Engineer: The target is the archaeal chemotaxis protein CheY: MAKILVVDDSFDDLETIKQVLETKKHEVTVATNGAQALNAAKITNFDLILLDIQMPTLSGYDLIGLLKEKMNGRTKVVFVSIIPRREADLTEVDGFIQKPFSPKAVLEEVGRMLAA

The starting nanobody, numbered sequentially along its chain, is: QVQLQESGGGLVQPGGSLRLSCAASGSISSDNVMGWYRQTPGNQRELVATISSGGSTRYADSLKGRFTISRENAENTVYLQMNSLKPEDTAIYYCKYLAVVGRYEIVEYWGQGTQVTVSS

Structure prediction before any mutation:
């Protein structure tokens, strides 16, 4: 059972991912933008962060750079995005989930990240 | 308030190099992303490179390898080293500062721009 932060400006995607992860008894915190995400990371040491790339003003690319100073070296980061995998810069993250996603795809990638 | 002061632009021959700098002053957040964007007439501003306060960098794919972004956190200054310059790099280069302020505000500031011209 892990502490997971989910960051996405889409309320529907956040709620869907949260519900899927809670079926596995993960403790899920949600944030709708980068400011909320950074504040959450100051309070909690998350095991995993699921992070949308395309967000208004402060993108997932911008946000991961700021989050690195808040995370310990064990925190995994996974992008969850409409951007095709081949077009995304994945050099600073540990995994990727393509939108639209299935609950199975989310659980498989999350399981893989937490097992590592 | 944040003010951005850009410098280092100018005229250079193809194959040459320039180093742009941008110093941020005022109410600087410890959590910020600074970077460079460029714009040619009739086109939208496009990403050149960004660097976070934590040191993470991102580049436009076509420019990776020729341009290097770096920063001096003590002076809140970012630099863009531009090598092997080509005529198509001719543009106005804008510094951008992006930061989270307080608990949930995101602020964005732009510099006035500095002209880079690559021609023989």
């Amino acid at each position: 059972m892990a502490k997971i932060l989910v960051v996405d400006d889409s309320f529907d995607d956040l709620e869907t991912i949260k519900q899927v992860l809670e079926t596995k008894k993960h403790e899920v915190t949600v944030a709708t933008n980068g400011a909320q995400a950074l504040n959450a990371a100051k309070i909690t040491n998350f095991d995993l962060i699921l992070l949308d790339i395309q967000m208004p003003t402060l993108s997932g690319y911008d946000l991961i750079g700021l989050l690195k100073e808040k995370m310990n070296g064990r925190t995994k980061v996974v992008f969850v995005s409409i951007i095709p995998r081949r077009e995304a810069d994945l050099t600073e993250v540990d995994g990727f989930i393509q939108k639209p996603f299935s609950p199975k795809a989310v659980l498989e990638e999350v399981g893989r990240m937490l097992a590592a | 308030q944040v003010q951005l002061q850009e410098s280092g632009g100018g005229l250079v021959q193809p194959g040459g190099s320039l180093r742009l700098s941008c110093a941020a002053s005022g109410s600087i957040s410890s959590d910020n992303v600074m970077g460079w964007y460029r714009q040619t007439p009739g086109n939208q501003r496009e990403l050149v490179a960004t660097i976070s306060s934590g040191g993470s960098t991102r580049y436009a794919d076509s420019l990776k390898g020729r341009f290097t972004i770096s920063r001096e956190n003590a002076e809140n200054t970012v630099y863009l080293q531009m090598n092997s310059l080509k005529p198509e790099d001719t543009a106005i280069y804008y510094c951008k500062y992006l930061a989270v302020v307080g608990r949930y505000e995101i602020v964005e500031y732009w510099g006035q721009g500095t002209q880079v011209t690559v021609s023989s």

Analyst: All structures and binding changes here are a model's predictions, not observations.

Engineer: The first step pairs R103Y and Y104D in the binder's CDR3. R103 has a backbone hydrogen bond with target N39, and Y104 grazes target A35. Which way does binding move?

Analyst: Upward, as predicted, making this the working design. Y103 keeps the bond and rests against N39, while D104 hydrogen-bonds to target N33. Either swap could be responsible.

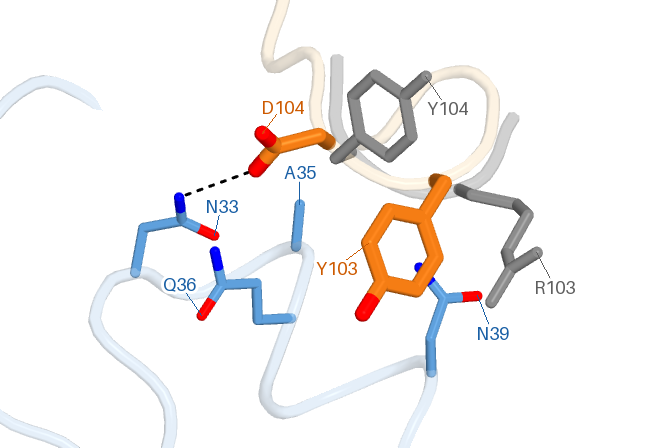
R103Y and Y104D near target N33, A35, Q36 and N39, with old side chains gray, new ones orange and target residues blue. Dashes in these pictures mark polar contacts in a single prediction; the text goes by what most predictions agree on, which may be fewer bonds.

Engineer: Binder G102, also in CDR3, brushes target N39. Is G102L likely to be stickier?

Analyst: No, likely less sticky, and the model cannot place it reliably. The loop may need glycine's backbone freedom.

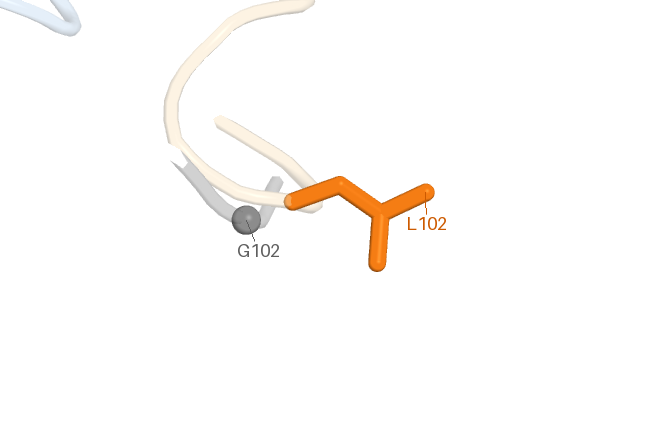
G102L, with no target residue near enough to draw.

Engineer: Binder D31 in CDR1 forms salt bridges with target K42 and K70, and R58 in CDR2 lies against target Y61. How does D31E with R58K compare?

Analyst: It probably underperforms the working design. E31 keeps the bridges but nears the like-charged target E69. K58 still meets Y61 and pairs with target D89, while binder L98 loses target D62. Repulsion may outweigh the added bridge, but the swaps aren't separable.

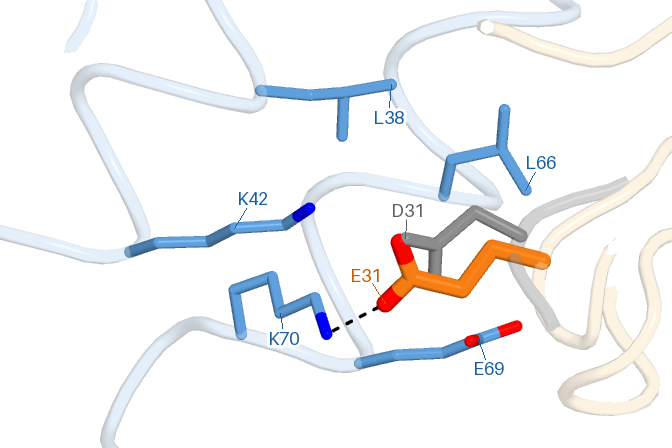
D31E among target L38, K42, L66, E69 and K70.

Engineer: What would you expect from S53R? This CDR2 serine only skims target L66 and E69.

Analyst: Expect weaker binding. R53 has a backbone hydrogen bond with E69 but no salt bridge, and the contacts don't explain the drop.

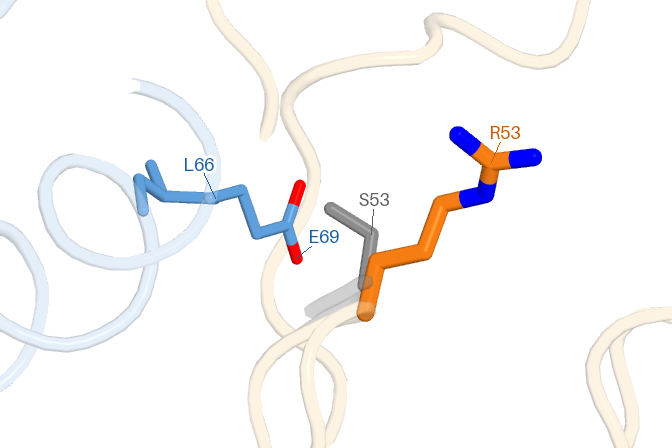
S53R beside target L66 and E69.

Engineer: Binder V33 in CDR1 sits against target L66. Does V33Y enhance affinity?

Analyst: No, predicted affinity is greatly diminished, with no dependable binding mode. The ring is probably too bulky against that helix.

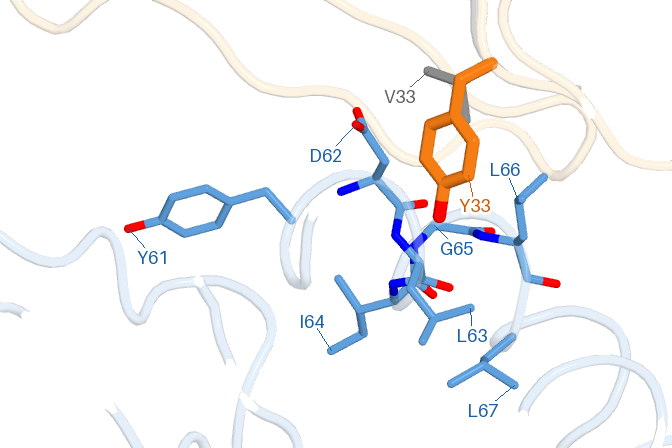
V33Y laid onto the earlier design's pose, near target Y61, D62, G65 and L66.

Engineer: Back at binder G102, which brushes target N39, where does G102R move binding?

Analyst: Downward, in the model. R102 finds no lasting partner, binder D31 loses its bridge to target K42, and Y103 no longer rests against N39. As with leucine, a side chain here may distort the loop.

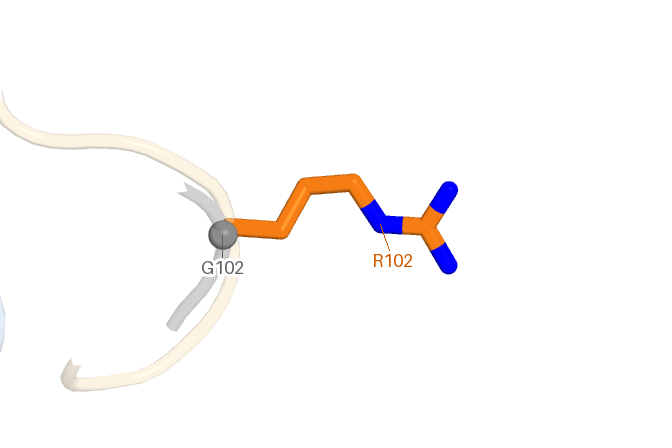
G102R, with no target residue within drawing range.

Engineer: Is R58M likely to be stickier, given that the arginine lies against target Y61?

Analyst: No, likely far less sticky, and its placement is uncertain. Methionine offers length without charge, which may matter beside an aromatic ring and the acidic target D89.

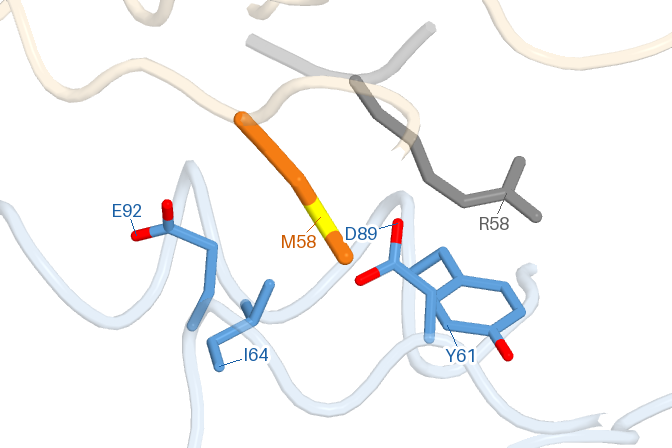
R58M near target Y61, I64, D89 and E92.

Engineer: Binder L98 in CDR3 touches target T57, L58 and D62. How does L98V compare?

Analyst: It probably outperforms the working design and replaces it. V98 keeps T57 and L58 but leaves D62, and binder E108 now reaches T57. A shorter side chain may let CDR3 settle closer.

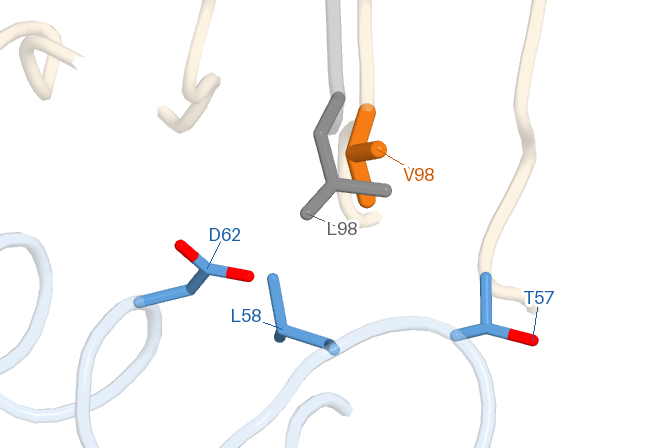
L98V beside target T57, L58 and D62.

Engineer: What about S56R with V98F? Binder S56 in CDR2 lightly touches target G65, K68 and E92, and V98 meets target T57 and L58.

Analyst: Expect much weaker binding, with no trustworthy arrangement of the complex. Both swaps add bulk, so either could crowd the interface.

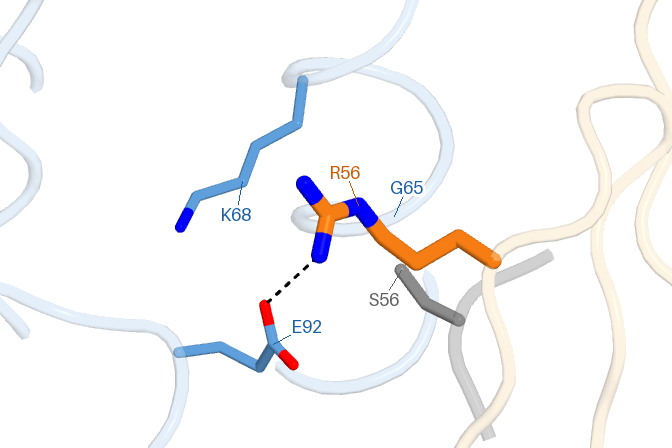
S56R near target G65, K68 and E92.

Engineer: Binder I106 in CDR3 nestles against target N33, A35, T57 and L58. Does I106W enhance affinity?

Analyst: No, computed affinity falls sharply, and the model cannot settle on a fit. Tryptophan likely overfills a space that suits isoleucine.

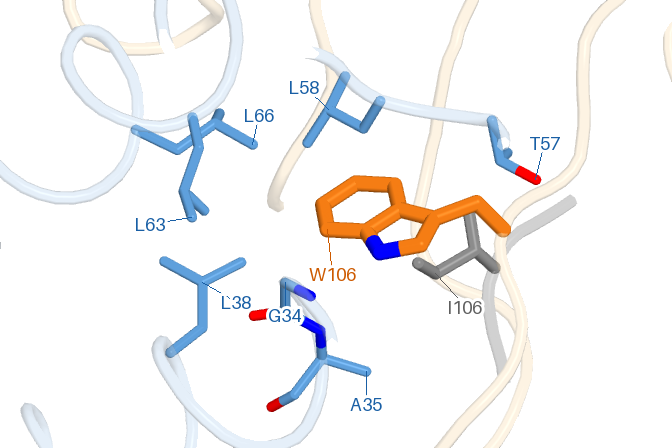
I106W near target G34, A35, L38, T57 and L58.

Engineer: Binder V33 now contacts target D62 and L66. Which way does V33T move binding?

Analyst: Steeply downward, by prediction. T33 only grazes both. Threonine is valine's size but trades a methyl for a hydroxyl. Taken with tyrosine, that suggests the site needs something both small and nonpolar.

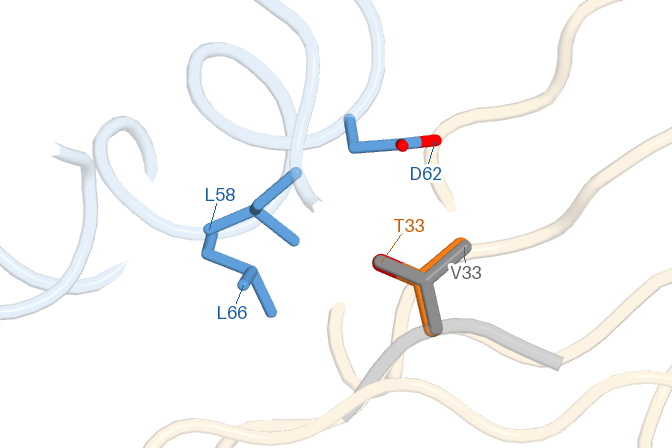
V33T beside target L58, D62 and L66.

Engineer: Is V100A with I106Y likely to be stickier? In CDR3, V100 leans on target A35 and L38, and I106 on target N33, A35, T57 and L58.

Analyst: No, likely much less sticky, with no reliable docking. Alanine may leave a gap, and tyrosine may crowd as tryptophan seems to, but neither is isolated.

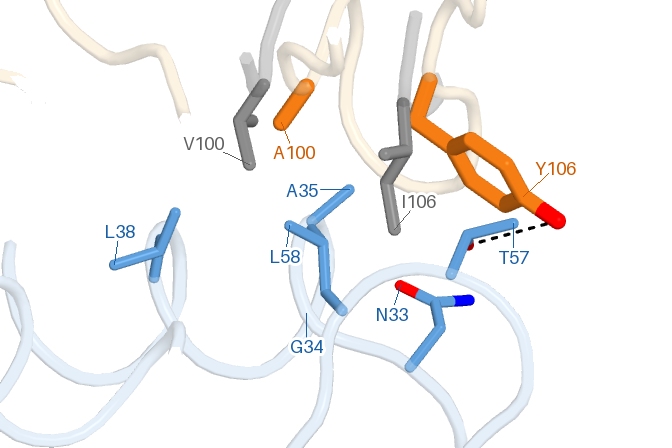
I106Y and V100A near target N33, A35, L38, T57 and L58.

Engineer: Binder G54 in CDR2 makes a backbone hydrogen bond to target E69. How does G54P compare?

Analyst: It probably outperforms the working design, so it is carried forward. The bond goes, but the ring lies against target L66 and E69. Binder D31 gains contact with target L38, S56 meets target G65, and S52 hydrogen-bonds to G65's backbone. Proline may stiffen the loop in a shape that fits the helix.

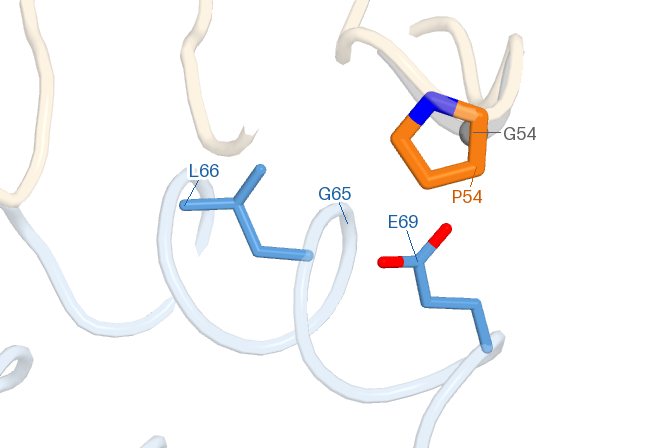
G54P beside target G65, L66 and E69.

Engineer: Binder Y103 now rests against target Q36 and N39, with backbone hydrogen bonds to both. What would you expect from Y103F?

Analyst: Expect roughly unchanged binding, so tyrosine stays. F103 keeps the N39 contacts and loses those with Q36. The hydroxyl seems dispensable.

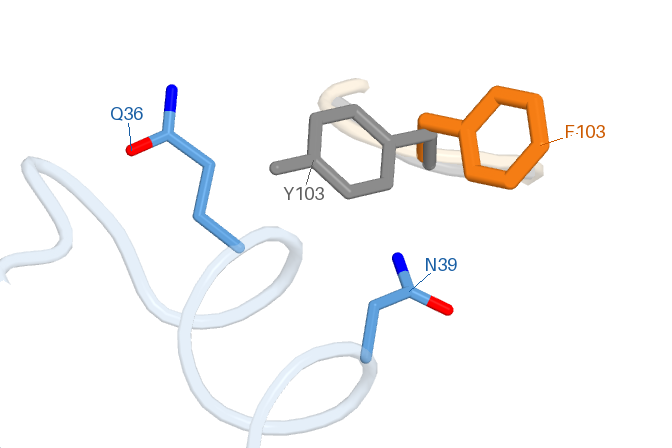
Y103F beside target Q36 and N39.

Engineer: Binder S56 touches target G65, and G102 now has a backbone hydrogen bond with target N39. Does S56A with G102L enhance affinity?

Analyst: No, modelled affinity is greatly diminished. A56 still touches G65, but L102 holds no stable contact and binder D31 loses target L38. The earlier swaps at 102 make leucine a suspect, though alanine may contribute.

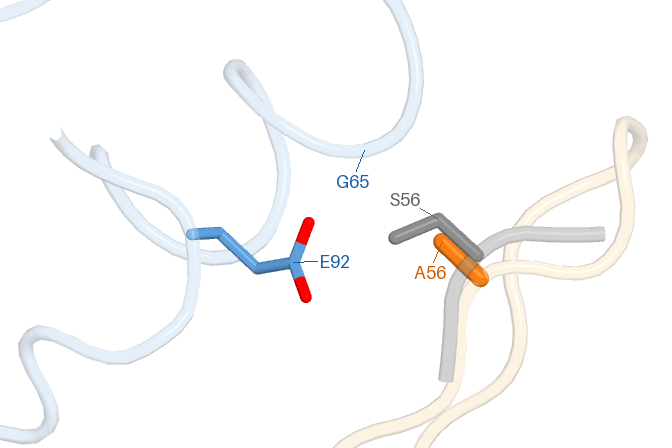
S56A near target G65 and E92.

Engineer: Binder N32 in CDR1 skims target L66, and R58 lies against target Y61. Where does N32D with R58S move binding?

Analyst: Far downward, the model predicts. Both contacts persist and binder K96 bonds to target T57's backbone, but D31 loses target L38 and S56 loses target G65. Removing arginine may hurt again, though the added negative charge could too.

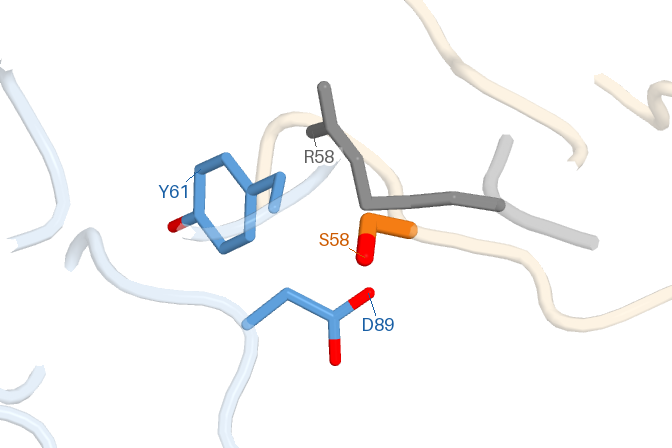
R58S near target Y61 and D89.

Engineer: Is V98F alone likely to be stickier? The valine sits against target T57 and L58.

Analyst: No, likely far less sticky, with no convincing fit. This swap could by itself account for the loss alongside S56R. Valine ahead of leucine, and phenylalanine well behind, suggests limited room.

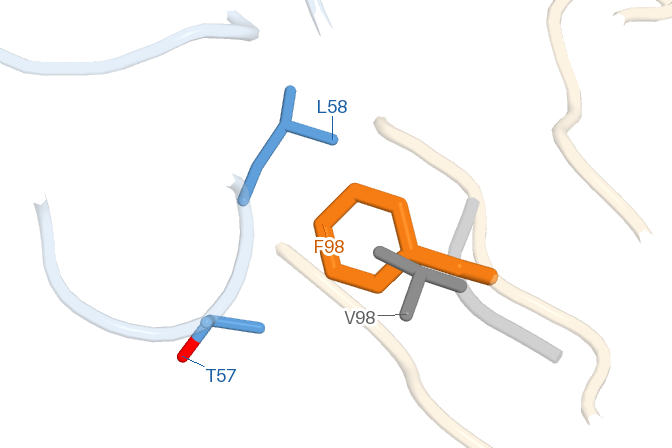
V98F beside target T57 and L58.

Engineer: How does N32Y compare, where the binder's asparagine skims target L66?

Analyst: It probably matches the working design, so asparagine stays. Y32 also just brushes L66, suggesting this side chain contributes little.

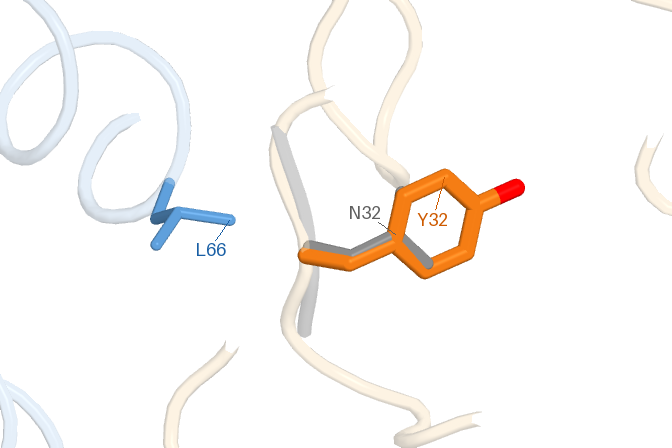
N32Y near target L66.

Engineer: Which design is best overall?

Analyst: The one carrying G54P, L98V, R103Y and Y104D. It is predicted to bind far better than the start, with moderate confidence in its interface. Its sequence is: QVQLQESGGGLVQPGGSLRLSCAASGSISSDNVMGWYRQTPGNQRELVATISSPGSTRYADSLKGRFTISRENAENTVYLQMNSLKPEDTAIYYCKYVAVVGYDEIVEYWGQGTQVTVSS

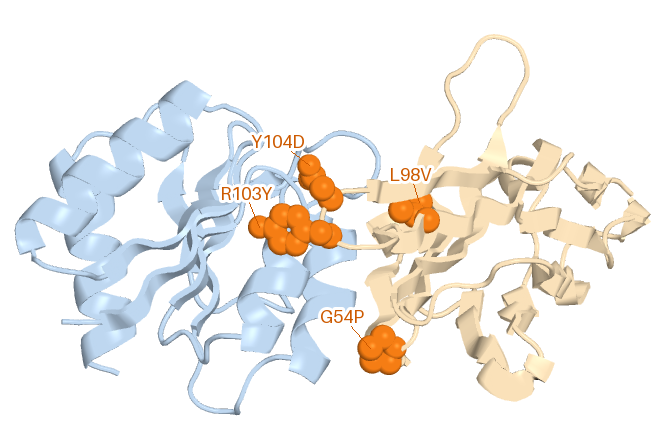
The final complex, with the target pale blue, the binder pale orange and side chains that differ from the start as orange spheres.

Engineer: What does this target want from a binder?

Analyst: The predictions favor compact nonpolar side chains at the center: binder V33 against target D62 and L66, P54 against L66 and E69, V98 and I106 against T57 and L58, and V100 against A35 and L38, though V100 is never varied alone.

Around them, they favor binder R58 on target Y61, D31 paired with target K70, and glycine at 102. An aromatic at binder 103 against target N39 and D104 bonding to target N33 and Q36 are favored as a pair.

They argue against aromatic bulk at binder positions 33, 98 and 106, a polar group at 33, arginine at 53, long side chains at 102, and giving up the arginine at 58.